Designing a minibinder against a Stenotrophomonas response regulator

This site asks a binder to cover a mostly helical surface where nonpolar and charged side chains lie close together. On the target, valine, alanine, leucine and isoleucine offer surface to bury, while lysine, arginine, aspartate and glutamate around them need either a polar partner or access to water. The target is a response regulator from Stenotrophomonas, possibly a single domain of it. The structures and binding effects described here may be plausible, but all were computed rather than measured.

Target sequence: MTSIRVLLVGERNMERLAMESRLSIDARVSVEVVSDACSAAMLVEWRHYSLLVVNVAGLGRSLVDLINTISEHSRESRIAFFGGRSTAKVKAADLIAQERGLALLKVPGLDQPEDGGREYRRFVGERVCGVLAGSVQEAGQEPPTLAQPSLPA

Starting binder, 78 residues: RRRRRRRRRRRRRRRRRRGALAVLFSLLMRIIPLLRAEEDDEEEFVSDIKPFLRAIRQSGLGREVRRALLYALIDLLD

Folding the sequences together gives this model.
Amino acid sequence: MTSIRVLLVGERNMERLAMESRLSIDARVSVEVVSDACSAAMLVEWRHYSLLVVNVAGLGRSLVDLINTISEHSRESRIAFFGGRSTAKVKAADLIAQERGLALLKVPGLDQPEDGGREYRRFVGERVCGVLAGSVQEAGQEPPTLAQPSLPA
Amino acid sequence: RRRRRRRRRRRRRRRRRRGALAVLFSLLMRIIPLLRAEEDDEEEFVSDIKPFLRAIRQSGLGREVRRALLYALIDLLD
């Protein structure tokens, strides 16, 4: 079955649990969860994630190192930052990632789930469609007889 | 024989690097007082961070120095 992979990075707490739940609403999404930047960096080198959702809280300088690793190994991934005690750290992370060529994505907020929910759902739909198109392209040729023909637009 | 040209190239490179670091340090030092303000100032915060990040990108500095400057920014935000 067609699915996209999302990596959620952050210390185990209520905020992470809520974010995991919101990201997992779409059955086409496989959410993997790690508690620290080192684990996330290792996974990014071995697996492709369509989206990385990163809690900036507790990630001092390792935040910079993680962004660098993602930009070197997962340039096609979208990234979302959340958390922290103020918006300043999230905004700085956004800007640093953009400087490295990464595209941002808004994800459902804890206070206002609809704030990012529409954008996230659109992204999932687009990436599921892109995975189907990419599978045909990587197979080298092209009558997509193996593609799932009945997925509704 | 070509040693004078090599010395000139090295001196120009070193002078450019010192100038870039001085600009980056000045930009970083301007950010510190803004971090203490609890104002609704997203535009002001972005307007202070973007020049710093742009200067790092345009500096010609090595990868390790650029990373250290980003560490300093993050340290200030914590």
């Amino acid at each position: 079955m067609t699915s996209i992979r999302v990596l959620l990075v952050g210390e185990r707490n209520m905020e992470r649990l809520a974010m995991e739940s919101r990201l997992s609403i779409d059955a086409r999404v496989s959410v993997e969860v790690v508690s620290d930047a080192c684990s996330a960096a290792m996974l990014v080198e071995w697996r492709h994630y369509s989206l990385l959702v990163v809690n900036v809280a507790g990630l001092g300088r390792s935040l910079v190192d993680l962004i660098n690793t993602i930009s070197e190994h997962s340039r096609e991934s979208r990234i979302a930052f959340f958390g922290g005690r103020s918006t300043a750290k999230v905004k700085a992370a956004d800007l640093i990632a953009q400087e490295r060529g990464l595209a941002l994505l808004k994800v459902p907020g804890l206070d206002q789930p609809e704030d990012g929910g529409r954008e996230y759902r659109r992204f999932v739909g687009e990436r599921v469609c892109g995975v189907l198109a990419g599978s045909v392209q990587e197979a080298g040729q092209e009558p997509p007889t193996l593609a799932q023909p009945s997925l509704p637009a | 024989r070509r040693r004078r040209r090599r010395r000139r190239r090295r001196r120009r490179r070193r002078r450019r690097r010192r100038g870039a670091l001085a600009v980056l340090f000045s930009l970083l030092m301007r950010i510190i007082p803004l971090l203490r303000a609890e104002e609704d100032d997203e535009e002001e915060f972005v307007s202070d961070i973007k020049p710093f990040l742009r200067a790092i990108r345009q500096s010609g500095l090595g990868r390790e120095v650029r990373r250290a400057l980003l560490y300093a920014l993050i340290d200030l935000l914590d």

The starting design met the target mainly through its second and third helices. On helix 2, binder E42 formed a salt bridge with target K91, F45 lay against A88 and K91, I49, K50 and L53 gathered around L95, and R57 paired with E99. Helix 3 covered target G60, R61, V64, D65 and I96, and binder D78, in the terminal loop, paired with target K89. Each step mutated the baseline, meaning the best design so far, and was compared with it. Mutations always refer to the binder.

Step 1 introduced L70→F/L77→W in helix 3, and predicted affinity decreased sharply. L70 had rested on target V64 and I96, while L77 only grazed A88, K89 and A92. The variant could not be placed reliably, so its contacts are unknown. One of the larger rings may have been hard to accommodate, but the two effects could not be separated. The baseline was kept.

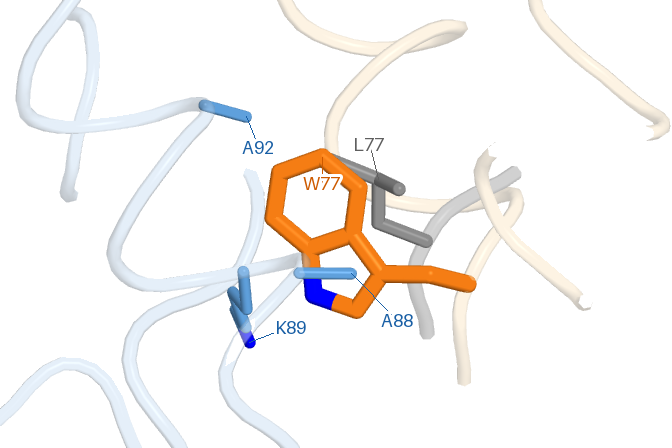
Binder L77→W beside target A88, K89 and A92, with the old side chain in gray, the new one in orange and target residues in blue. Dashes in these pictures mark polar contacts in a single prediction; only those that persist from model to model count as bonds in the text.

Step 2 tried I74→F, also in helix 3, and the design was less likely to bind, by the model. I74 had sat against target G60, and phenylalanine left no dependable pose. Glycine lets a neighboring side chain come right up to the backbone, so a rigid ring may have needed more room than was available. Isoleucine stayed.

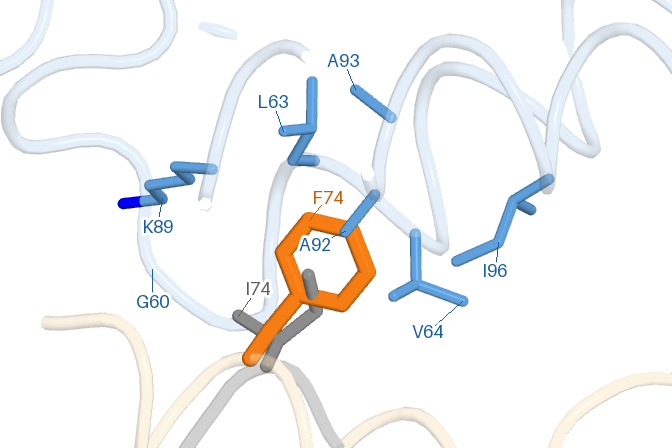
Binder I74→F among target G60, L63, V64, K89, A92, A93 and I96.

With Y71→N/L73→I in step 3, the modelled interface deteriorated greatly. On helix 3, Y71 had lain across target R61, V64 and D65 and hydrogen-bonded to D65, whereas L73 just brushed I96. No reliable pose emerged. Asparagine can hydrogen-bond but lacks tyrosine's reach and broad face, which makes position 71 the likelier cause, although both changed together. Neither mutation was retained.

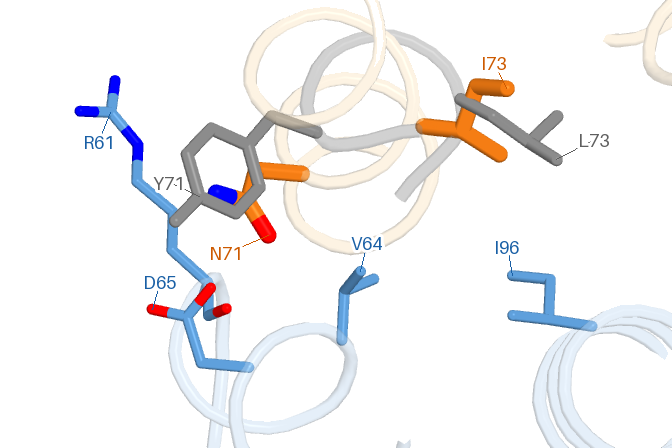
Binder Y71→N/L73→I with target R61, V64, D65 and I96.

Step 4 combined L70→F/L73→Q, and the variant was far less likely to bind in the model. Both leucines had faced target I96, and L70 also met V64. The variant's placement was too uncertain to read. Glutamine put a polar amide next to nonpolar surface, a possible cost, but its effect was entangled with that of F70. The starting design remained the baseline.

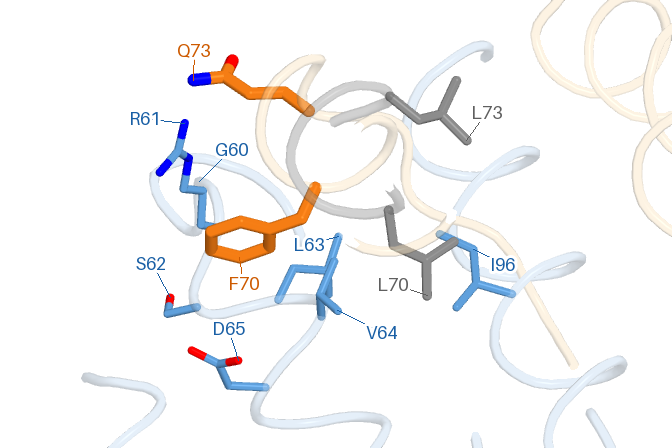
Binder L70→F/L73→Q, laid onto the earlier design's pose, near target G60, R61, S62, L63, V64, D65 and I96.

Step 5 made K50→R/L77→V, in helices 2 and 3 respectively, and predicted affinity increased. K50 had packed against target L95, while R50 touched L95 and Q98 only lightly. V77 settled onto A88, K89 and A92, which leucine had merely skimmed. Elsewhere, binder I49 gained contact with target A92, L73 with I96 and I74 with V64. The shorter valine may have let the helices sit closer, though the gain belongs to the pair. Both mutations entered the baseline.

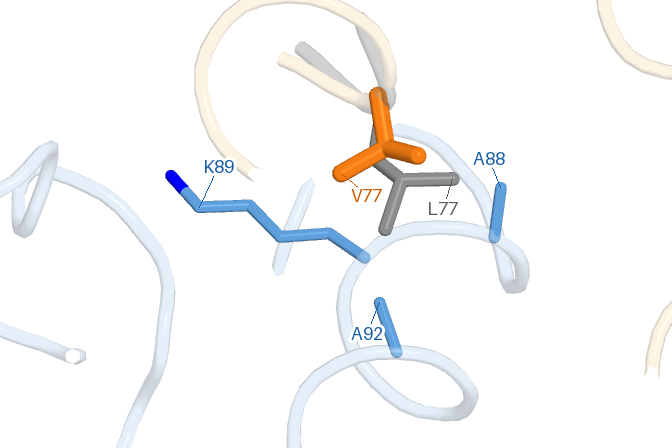
Binder L77→V against target A88, K89 and A92, with the old binder laid onto the new pose.

In step 6, R17→P/A68→N left predicted affinity about the same. Neither position, in helix 1 and helix 3 respectively, had lasting contact with the target before or after. Proline usually disrupts a helix, but this one lay away from the interface. The baseline did not change.

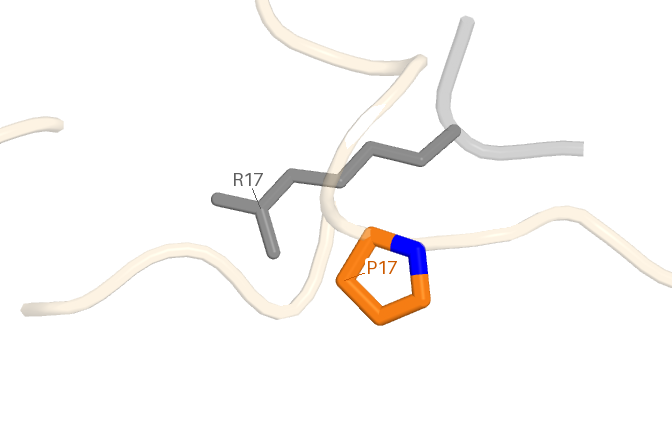
Binder R17→P, with the old binder laid onto the new pose and no target residue close enough to draw.

Step 7 tested L70→F/D75→P, and the modelled interface deteriorated severely. L70 had covered target V64 and I96, and D75 had formed a salt bridge with R61. No trustworthy pose remained. Proline removed that charge and a backbone hydrogen-bond donor from helix 3, either of which could have mattered. F70 had again appeared in a poor variant, but never alone, and the pair was discarded.

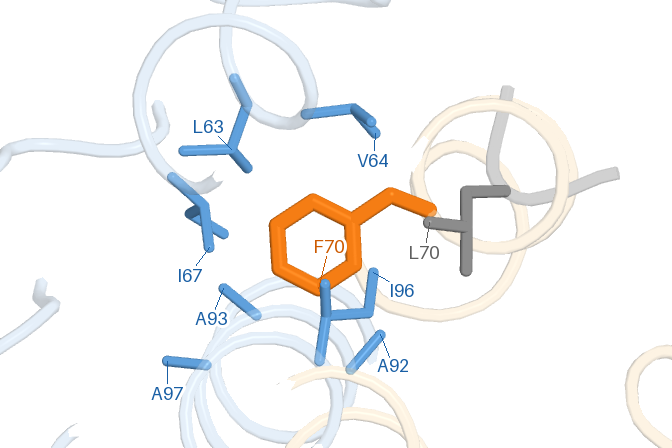
Binder L70→F, laid onto the earlier design's pose, near target L63, V64, I67, A92, A93, I96 and A97.

Step 8 made the single mutation R50→I in helix 2, and predicted affinity decreased. Isoleucine packed on target L95, where arginine had only brushed L95 and Q98. The contacts did not explain the loss. A long, charged side chain may simply suit this position better, and R50 was kept.

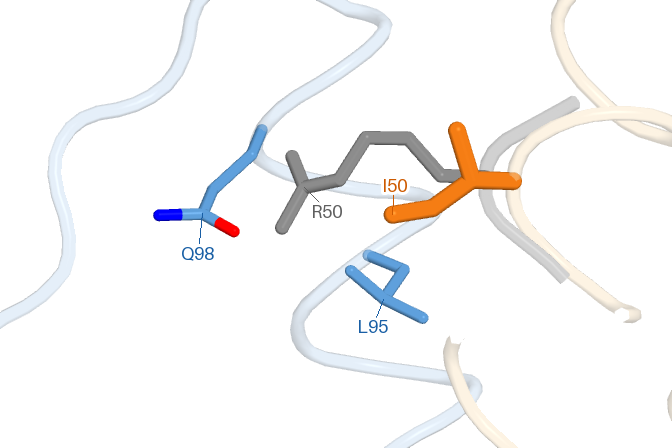
Binder R50→I beside target L95 and Q98.

After Y71→H/L73→M in step 9, the model rated the design much less likely to bind. Y71 had spanned target R61, V64 and D65, and L73 by now packed on I96. The variant had no convincing pose. Histidine kept a ring but was perhaps too short to reproduce tyrosine's packing and its bond to D65, while flexible methionine may have added a cost. Neither was carried forward.

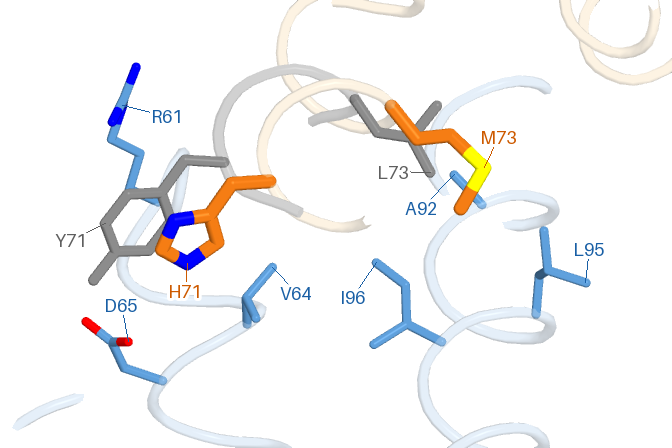
Binder Y71→H/L73→M with target R61, V64, D65, A92, L95 and I96.

Step 10 changed helix 2 with E42→D/I49→Q, and the modelled interface deteriorated. The shorter D42 lost glutamate's salt bridge with target K91 and scarcely reached it. Q49 still met L95 but gave up A92. The pose shifted, bringing binder L35 onto target A88, K91 and A92, while binder F45 lost A88, V46 lost L95 and L53 lost I96. Either the shortened acid or an amide on nonpolar surface could have caused this. The baseline stood.

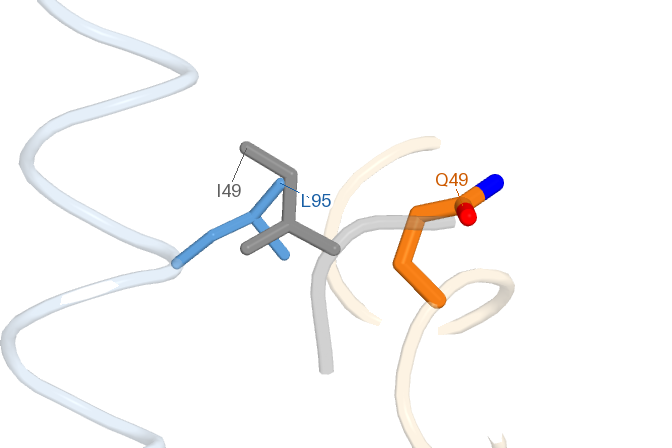
Binder I49→Q beside target L95, with the old binder laid onto the new pose.

Step 11 paired Y71→A/D78→K, and predicted affinity decreased steeply. Alanine removed the ring and hydroxyl that had engaged target R61, V64 and D65. Lysine put a positive charge where D78 had paired with target K89. Both were plausible costs, and there was no reliable pose to distinguish them. The variant was dropped.

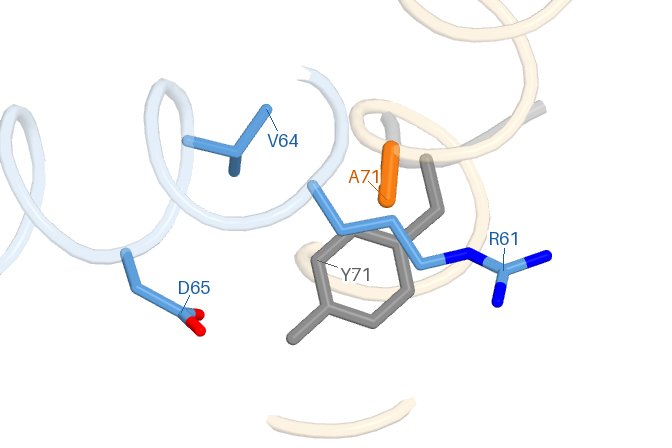
Binder Y71→A facing target R61, V64 and D65.

With I49→V alone in step 12, the modelled interface improved. Isoleucine had touched target A92 and L95, and valine kept only L95. However, binder F45 now reached A92, and D40, in the loop before helix 2, formed a hydrogen bond with target T87. Trimming a methyl group while staying nonpolar apparently let neighboring residues fit better. V49 joined the baseline.

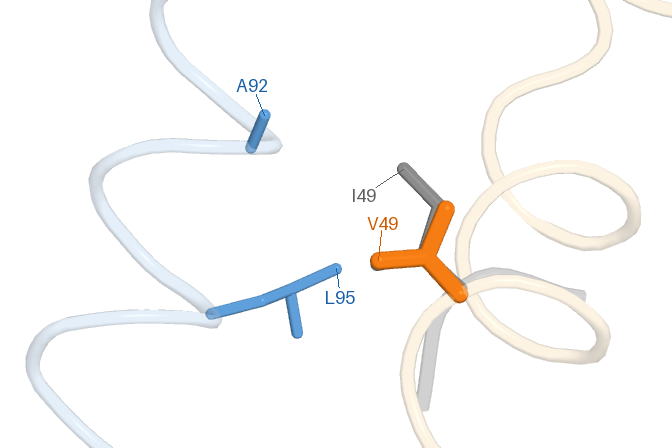
Binder I49→V near target A92 and L95.

Step 13 tried A55→V in helix 2, and the modelled interface was essentially unchanged. Neither side chain made persistent contact with the target, so the extra nonpolar surface presumably had nothing to cover. Alanine was retained.

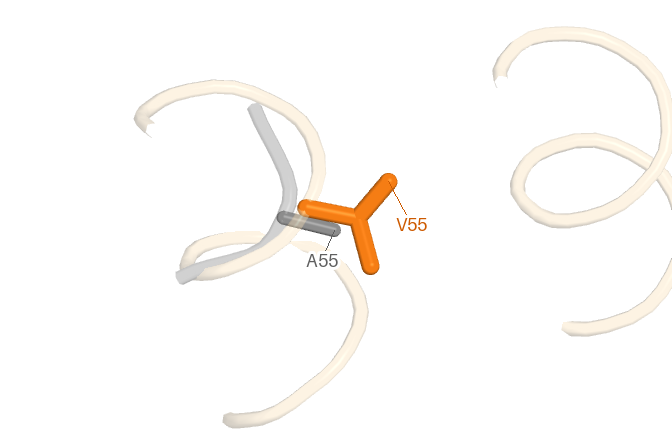
Binder A55→V, with no target residue close enough to draw.

For L53→I in step 14, predicted affinity held roughly level. Both isomers packed from helix 2 onto target L95, I96 and E99. Binder R50 gained packing on L95 and R54 formed a salt bridge with E99, while L73 lost I96. These changes may have offset one another, and L53 stayed.

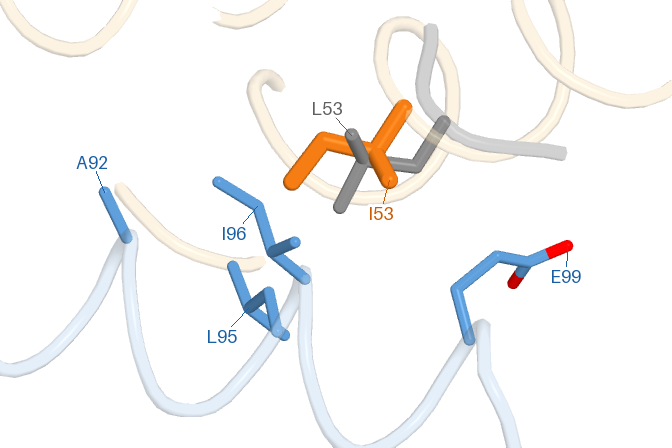
Binder L53→I among target A92, L95, I96 and E99.

Step 15 introduced E64→A/D78→S, and the design was about as likely to bind, by the model. Binder position 64, in helix 3, had no regular target contact in either form. S78 still lay against target K89, with a hydrogen bond replacing the salt bridge, which suggested that a neutral polar partner was sufficient. The baseline was left as it was.

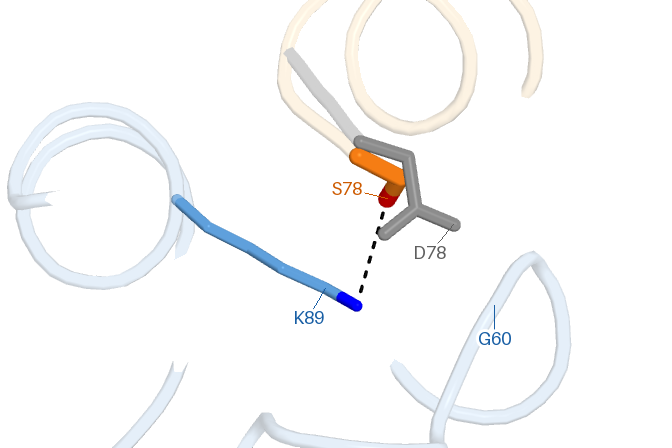
Binder D78→S near target G60 and K89.

Step 16 combined two loop mutations, D40→F/D78→S, and predicted affinity increased. F40 exchanged aspartate's hydrogen bond to target T87 for packing on T87 and A88, whose methyl groups suit a nonpolar ring. S78 again hydrogen-bonded to K89, and binder R50 gained packing on target L95. Since S78 had brought no gain in step 15, F40 was the likelier source, although it was never tested alone. Both were carried forward.

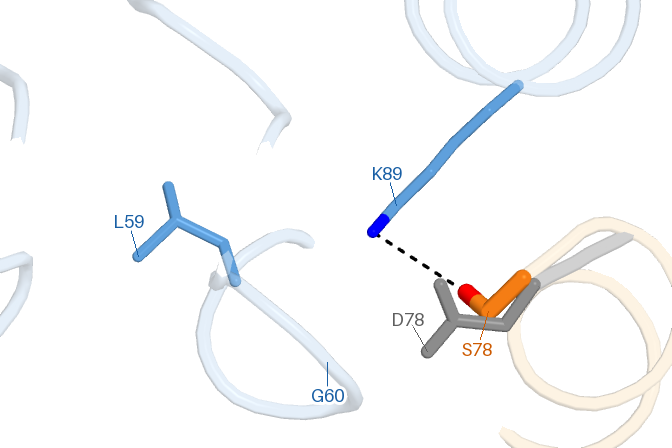
Binder D78→S with target L59, G60 and K89.

In step 17, R63→Y/L70→W in helix 3 produced no clear change in predicted affinity. Binder R63 had formed a salt bridge with target E72, whereas Y63 hydrogen-bonded to N68. W70 kept target V64 but traded I96 for N68 and R100. A large ring could therefore fit at position 70 in this design, so size alone was a poor explanation for the earlier F70 results. The baseline was kept.

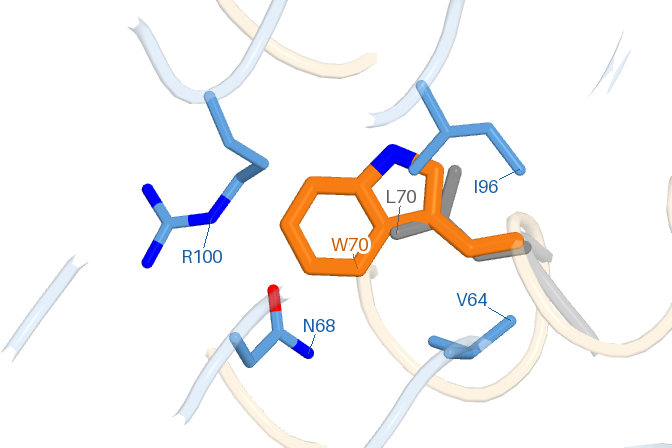
Binder L70→W beside target V64, N68, I96 and R100.

The best design overall came from step 16 and carried D40→F/I49→V/K50→R/L77→V/D78→S. It had a confidently modelled interface and was predicted to be far more likely to bind than the start.

Final binder: RRRRRRRRRRRRRRRRRRGALAVLFSLLMRIIPLLRAEEFDEEEFVSDVRPFLRAIRQSGLGREVRRALLYALIDLVS

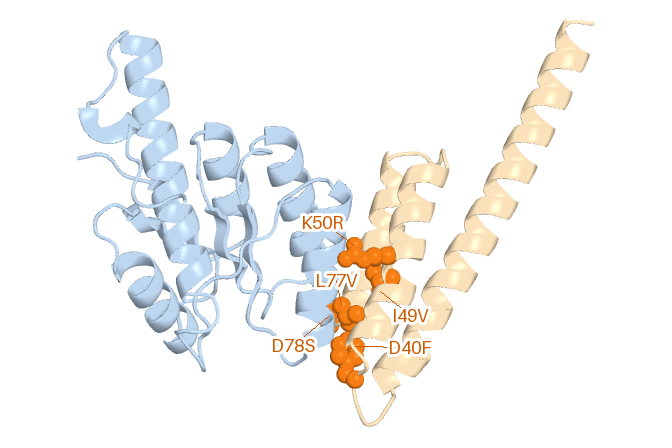
The final complex, with the target in pale blue, the binder in pale orange and side chains that differ from the start as orange spheres.

For this target, the predictions favored a closely fitted nonpolar center. That meant compact valines at binder 49 and 77, against target L95 and the A88/K89/A92 patch respectively, and isoleucine at 74 over G60, V64 and I96. Binder V46, L53, L70 and L73 completed the cover of target L95, I96 and V64, with isoleucine tolerated at 53. Aromatic side chains suited binder 40 and 45 around target A88, and 71, where tyrosine both packed and hydrogen-bonded to target D65.

Around that center, the favored design matched charges, pairing binder E42 with target K91, R57 with E99, R63 with E72 and D75 with R61. The E72 pair appeared replaceable, and either serine or aspartate at binder 78 served target K89. The predictions argued directly against phenylalanine at binder 74 and isoleucine at 50. Paired mutations gave less certain grounds to avoid replacing Y71 or L73, shortening E42, or placing glutamine at 49, phenylalanine at 70, proline at 75, tryptophan at 77 or lysine at 78. Mutations away from the interface offered no predicted benefit.